Scientist: The target is an LpdD-like chaperone-like domain-containing protein from a Clostridiales bacterium.

Target sequence: MSYINCFELTAGKPPYKLFASVSGTFQGINIYVGGGTDPHIGSVAISIPRASLEDPNKRSCTTSVFNCIGHKDDIVAKIFSEAVCIKYDCVVTVSAGIHIDNASSDQIDEIKKISKDLLNSLLIELEKHARKGEQK

Starting nanobody, numbered sequentially along the chain: EVQLVESGGGLVQPGGSLRLSCAASGFTISNALMSWVRQAPGKGLEWVSYIGYSSTRINYADSVKGRFTISRDNSKNTLYLQMNSLRAEDTASYYCARVFVITFEPDVWGQGTLVTVSS

Structure prediction before any mutation:
Amino acid sequence: MSYINCFELTAGKPPYKLFASVSGTFQGINIYVGGGTDPHIGSVAISIPRASLEDPNKRSCTTSVFNCIGHKDDIVAKIFSEAVCIKYDCVVTVSAGIHIDNASSDQIDEIKKISKDLLNSLLIELEKHARKGEQK
Amino acid sequence: EVQLVESGGGLVQPGGSLRLSCAASGFTISNALMSWVRQAPGKGLEWVSYIGYSSTRINYADSVKGRFTISRDNSKNTLYLQMNSLRAEDTASYYCARVFVITFEPDVWGQGTLVTVSS
Repeated sequence: MSYINCFELTAGKPPYKLFASVSGTFQGINIYVGGGTDPHIGSVAISIPRASLEDPNKRSCTTSVFNCIGHKDDIVAKIFSEAVCIKYDCVVTVSAGIHIDNASSDQIDEIKKISKDLLNSLLIELEKHARKGEQK
Repeated sequence: EVQLVESGGGLVQPGGSLRLSCAASGFTISNALMSWVRQAPGKGLEWVSYIGYSSTRINYADSVKGRFTISRDNSKNTLYLQMNSLRAEDTASYYCARVFVITFEPDVWGQGTLVTVSS
């Protein structure tokens, strides 16, 4: 018997290799996004789905973010959390911790690009599972 | 204790209507992806419909589109399936389920309610 469904994805190459560890429950989806030279936990976001206040036929979400002291992974945590929450109409939690020692601005920009690629891959993988569920 | 209890099944003539109810206890249905699944005699399970948090994630199997409507009443913690224009092939035990968001695998089932569509 399984009551947690899990998968992992990766994007990029060392030292910019990132990974997402994804687990699902009945209530929602939990994601860890880590990478670089010293993966950690720098931020946590939770998104709760709701109808858009401007258009009740559109999905939106309400997001809360917590940053650990001295960390700014909140952009990654929030972007993943909101994108998945809006697409799948469920509660989403994301913890994020991507670290490169003494990162230059160019390295930070590369991490942002790879995070976006990882998010796109994650959305594609989730869609594969959703299509299987709907076709049974 | 998490429980789902279906009711509203019975014998109905082709073209008739029934409304199934699923009372949930031990959790709040507005915080879950909820589904209806059916099993015809001697057949496997067939997914019928699901409803998500914001009610914008609603879908139906092709075999029931336009005839069945899933809904919920959060104040009663109850899921519904309105079945119209019933056909003999709709004869089945109907189960409500709480499902995993990614795979749609049932986490919790009810005991089922039997719908028989016959002249």

Colleague: All structures and binding effects here are computed rather than measured.

Scientist: What does T103V/F104Q do in the nanobody's CDR3?

Colleague: The modelled interaction gets weaker. T103 hydrogen-bonds to target N5, and F104 rests against helix residues A130 and G133 of the target. Valine lacks the hydroxyl and glutamine the ring, but the variant cannot be placed reliably, so neither explanation is established.

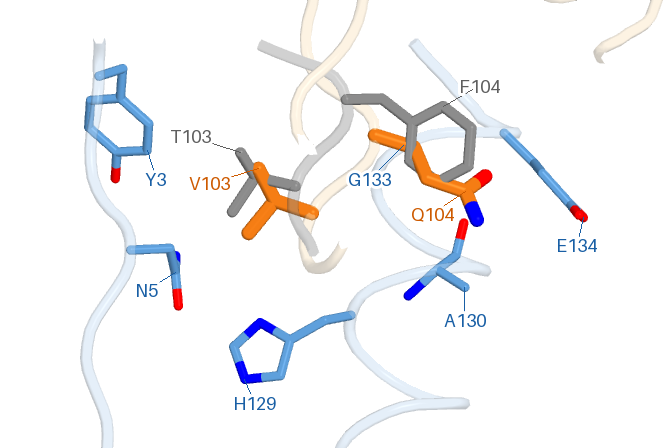
T103V/F104Q near target N5, A130 and G133, with old side chains gray, new ones orange and target residues blue. Each close-up shows one of several predicted models, with close polar atoms joined by dashes; the text counts only contacts that most of the models share.

Scientist: And S54T, in CDR2?

Colleague: Predicted binding is improved, and this becomes the working design. Like serine, threonine touches target R50 and hydrogen-bonds to target D89 through both backbone and side chain. It also fits against the target's P49 and D89, so its extra methyl probably adds packing without sacrificing the hydroxyl.

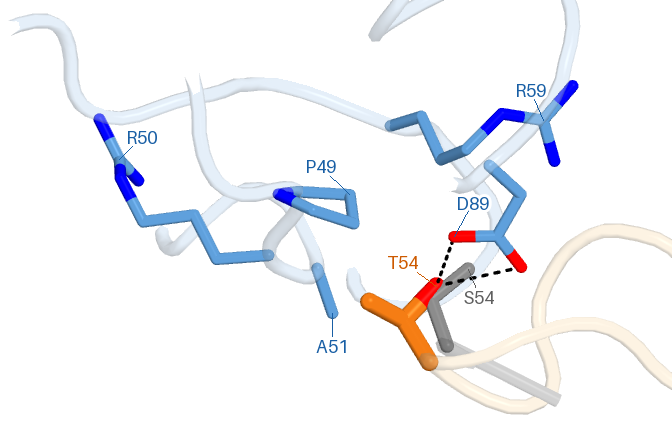
S54T with target P49, R50 and D89.

Scientist: How does R98K/I102A in CDR3 compare?

Colleague: It ranks far lower. R98 lies against target F26, while I102 nestles among the target's F7, G24, I29, L126 and H129. Alanine would leave much of that largely hydrophobic site empty, but there is no dependable model of the complex, and R98K may contribute too.

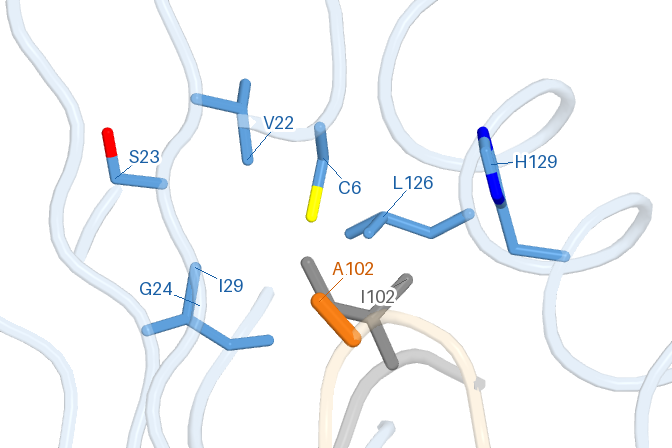
I102A with target G24, I29, L126 and H129.

Scientist: What about R57L in CDR2 with F104R in CDR3?

Colleague: The pair is predicted to bind more tightly, and both are kept. Leucine gives up arginine's hydrogen bond to the backbone of target Y88, but stays against Y88 and D89 and bonds to D89 through its own backbone. It also removes a positive charge beside target R59. R104 retains the helix contacts and adds a salt bridge to target E134. Either mutation could account for the gain.

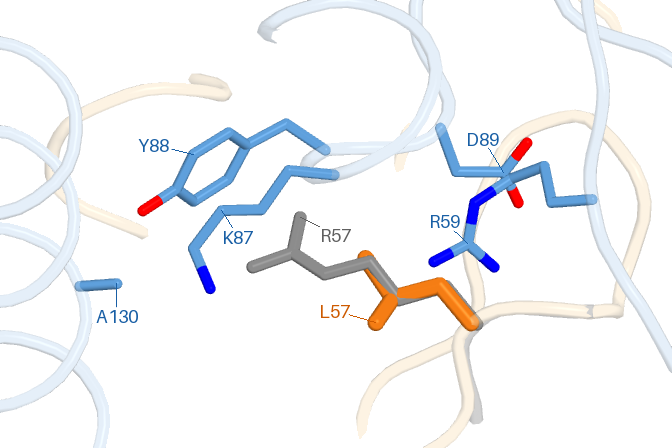
R57L with target R59, Y88 and D89.

Scientist: What happens with G52K in CDR2 and V99A in CDR3?

Colleague: There is a large predicted loss. G52 only grazes target D89, whereas lysine presses against it and hydrogen-bonds to the backbone of target Y88. Meanwhile, the binder's Y53 loses target Q27, and its framework W47 loses target E134. Position 99 just brushes target F26 either way, so I suspect lysine displaces its neighbors, though it is not isolated.

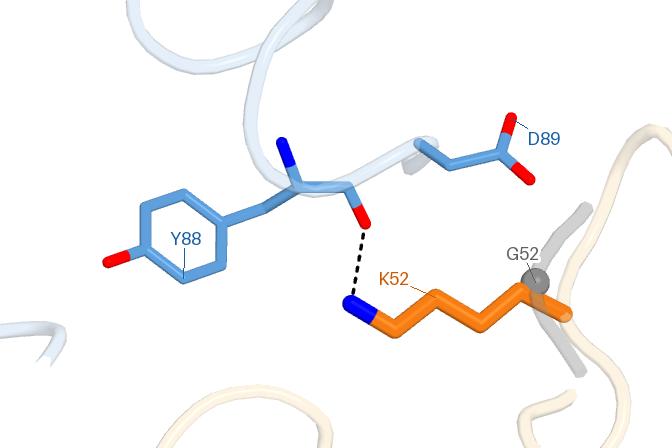
G52K with target Y88 and D89.

Scientist: And E105Q/D107G, removing acidic side chains from CDR3?

Colleague: Predicted binding is essentially unchanged, so the working design stays. The salt bridge from E105 to target K136 disappears, and glutamine finds no lasting partner. Position 107 remains marginal to target F26. Neither charge seems essential.

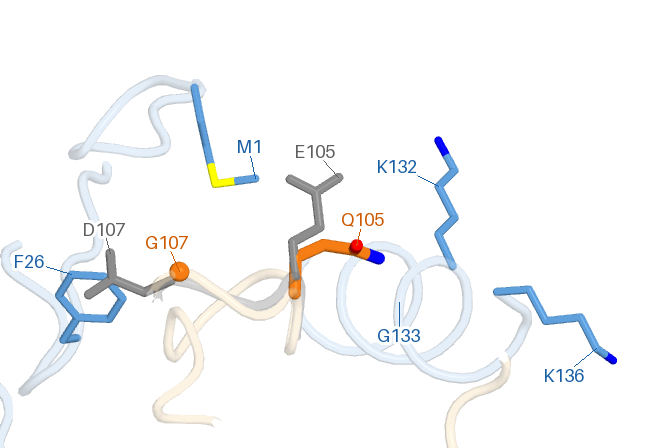
E105Q/D107G with target F26 and K136.

Scientist: Back in CDR2, what does T54I do?

Colleague: The modelled interaction gets much weaker. Isoleucine still meets target P49 and R50, adds R59 and preserves the backbone bond to D89. However, it cannot make the side-chain hydrogen bond to D89 that serine and threonine share. That suggests the hydroxyl matters more than extra hydrophobic bulk.

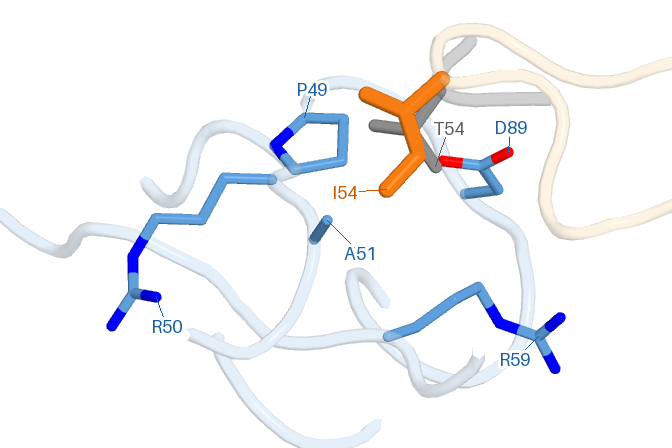
T54I with target P49, R50, R59 and D89.

Scientist: How about T56F in CDR2 with F100L in CDR3?

Colleague: That variant ranks lower. T56 hydrogen-bonds to target R59 through backbone and side chain. Phenylalanine trades those bonds for packing against target A51 and R59 and a backbone bond to D89. L100 keeps target T25 and adds Y3, while binder Y53 loses target Q27. The missing bonds to R59 are a plausible cause, but F100L may share responsibility.

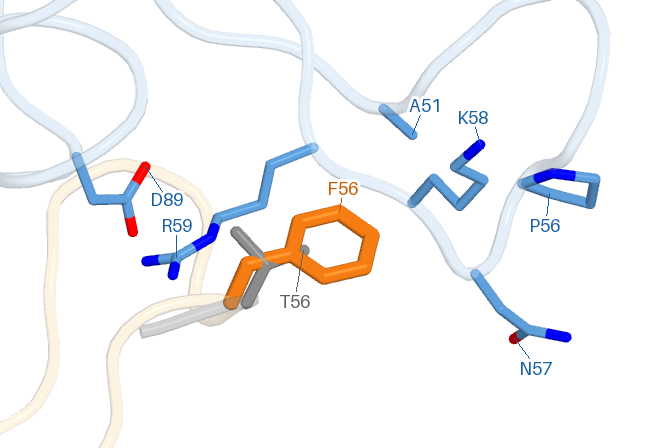
T56F with target A51, R59 and D89.

Scientist: What comes of L33P in CDR1 with G52R?

Colleague: Predicted binding is sharply reduced. Proline sits against target F26, which leucine only skims. R52 reaches target Y88 and D89, bonding to the Y88 backbone, but binder Y53 loses its backbone-to-backbone bond with D89. Crowding at 52 could be the cause, as could proline's constraint on the CDR1 backbone.

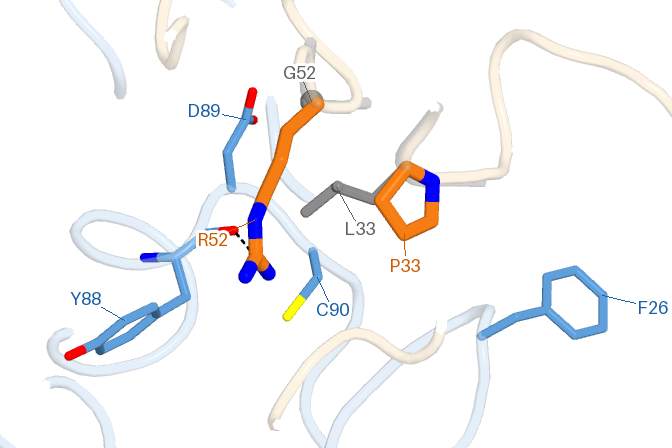
L33P/G52R with target F26, Y88 and D89.

Scientist: And G52D/F100M?

Colleague: It is predicted to bind far more weakly. Methionine extends the contact at 100 from target T25 to Y3, I4 and F26. D52 forms a salt bridge with target R59, but puts negative charge beside target D89. The binder's Y53 and T56 each lose a backbone hydrogen bond, and its L57 leaves target Y88, which suggests the trouble lies in CDR2.

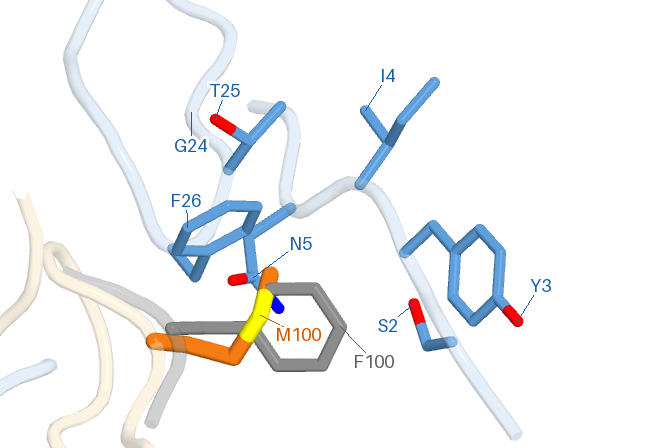
F100M with target Y3, I4, T25 and F26.

Scientist: What does E105Q do by itself?

Colleague: It ranks about level with the working design and is not kept. Glutamine loses the salt bridge and only grazes target G133 and K136. K136 is the last residue of the target sequence, and a pairing with a potentially mobile chain end may be worth little.

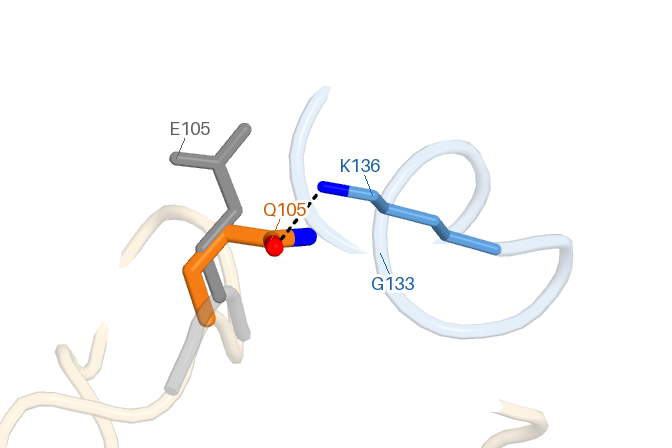
E105Q with target G133 and K136.

Scientist: How does Y50R in CDR2 fare with I102L?

Colleague: Predicted binding hardly moves, so neither is adopted. Binder R50 makes a salt bridge with target E134, which tyrosine only brushes in this comparison. L102 keeps the backbone bond to target A130, but shifts from the target's helical L126 and H129 toward strand residues N5, F7 and V22. Leucine appears tolerated, although opposing effects could be cancelling.

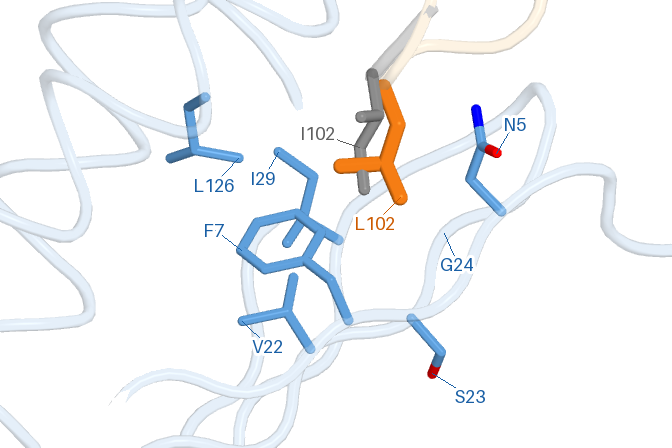
I102L with target N5, F7, V22, I29 and L126.

Scientist: What about Y53R in CDR2 together with F100M?

Colleague: That is a predicted gain, and both join the working design. M100 again spreads across target Y3, I4, T25 and F26. R53 keeps target P49 and a backbone bond to D89, but gives up tyrosine's contacts with Q27, C90 and V91. Positive charge may suit the vicinity of D89, though no salt bridge appears. The credit cannot be divided, but methionine's presence here points to G52D as the earlier liability.

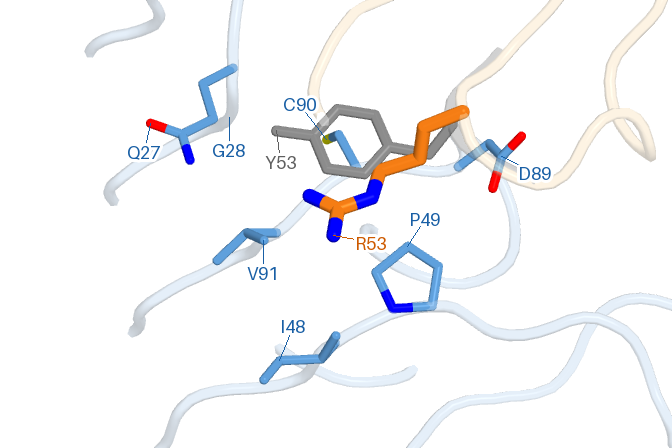
Y53R with target Q27, P49, D89, C90 and V91.

Scientist: And I102E alone?

Colleague: The modelled interaction gets far weaker. Isoleucine sits among target N5, F7, G24, I29, L126 and H129, and the glutamate variant has no trustworthy placement. Burying a charge in such nonpolar surroundings is probably costly. This fits the loss in the alanine variant and the apparent tolerance of leucine.

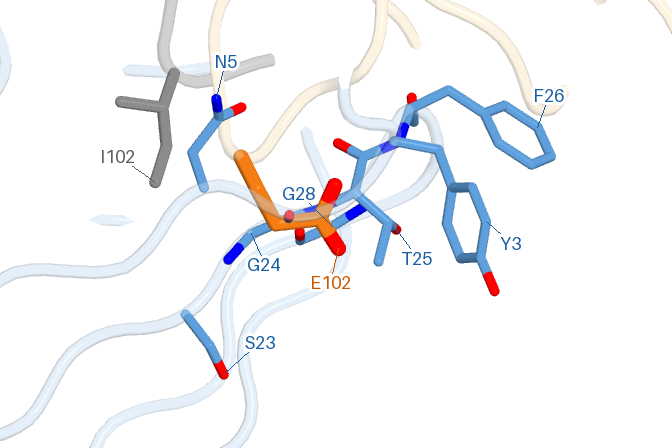
I102E laid onto the earlier design's pose, near target N5, S23, G24 and T25.

Scientist: What is the effect of T56Q?

Colleague: Predicted binding is reduced. Glutamine still touches target R59, but loses threonine's hydrogen bonds to it and the contact with target A51. Nearby, binder T54 loses target R50. Together with the phenylalanine variant, this suggests that a short hydroxyl side chain suits the geometry, and polarity alone is insufficient.

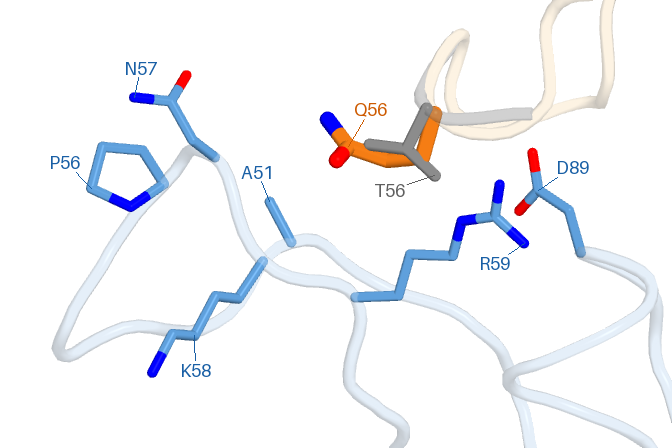
T56Q with target A51 and R59.

Scientist: And G52S/L57A, both in CDR2?

Colleague: This ranks much lower. Serine adds a hydrogen bond to target D89, but alanine loses leucine's packing against target Y88 and D89. Binder Y50 also loses target E134. Lost packing may explain it, yet every variant replacing G52 suffers a large predicted loss, so that position may need glycine's small size or backbone freedom.

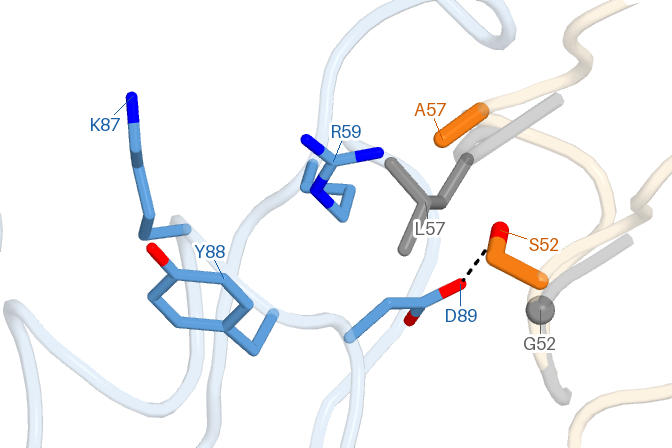
G52S/L57A with target R59, Y88 and D89.

Scientist: Which design comes out best overall?

Colleague: The one carrying Y53R/S54T/R57L/F100M/F104R. It ranks far above the start and has a confidently predicted interface, though real binding is unknown.

Its sequence is: EVQLVESGGGLVQPGGSLRLSCAASGFTISNALMSWVRQAPGKGLEWVSYIGRTSTLINYADSVKGRFTISRDNSKNTLYLQMNSLRAEDTASYYCARVMVITREPDVWGQGTLVTVSS

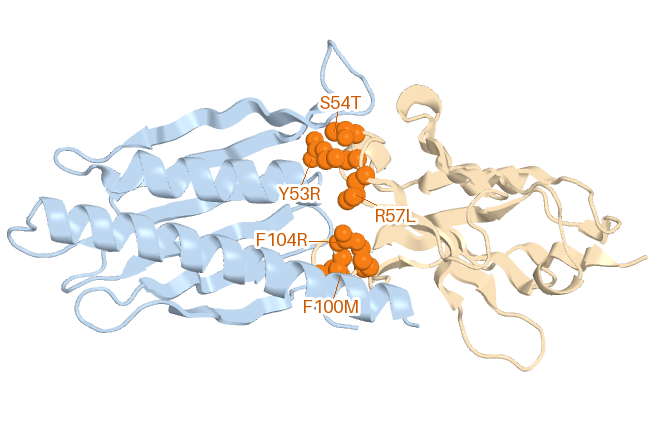
The final complex, with target pale blue, binder pale orange and side chains differing from the start as orange spheres.

Scientist: So what does this target want from a binder?

Colleague: The predictions favor a CDR2 fitted closely around target D89 and R59. That means short hydroxyl side chains at binder positions 54 and 56, with threonine at both, and probably glycine at 52, though its replacements never come alone.

In CDR3, they favor a sizeable aliphatic residue at 102, between the target's strands and helix. Beside it, binder V101 pairs its backbone with target T25 and touches F26, I29 and C90.

The binder's R53, L57, M100 and R104 belong to the favored combination, but each arrives with a partner. L57 and M100 supply nonpolar packing, while the salt bridge from R104 to target E134 is absent from the final model. The charge at binder position 105 seems dispensable.

The predictions argue against a negative charge or probably a tiny side chain at 102, losing the hydroxyl at 54, and enlarging 52 or 56, even when the replacement offers a new hydrogen bond or salt bridge.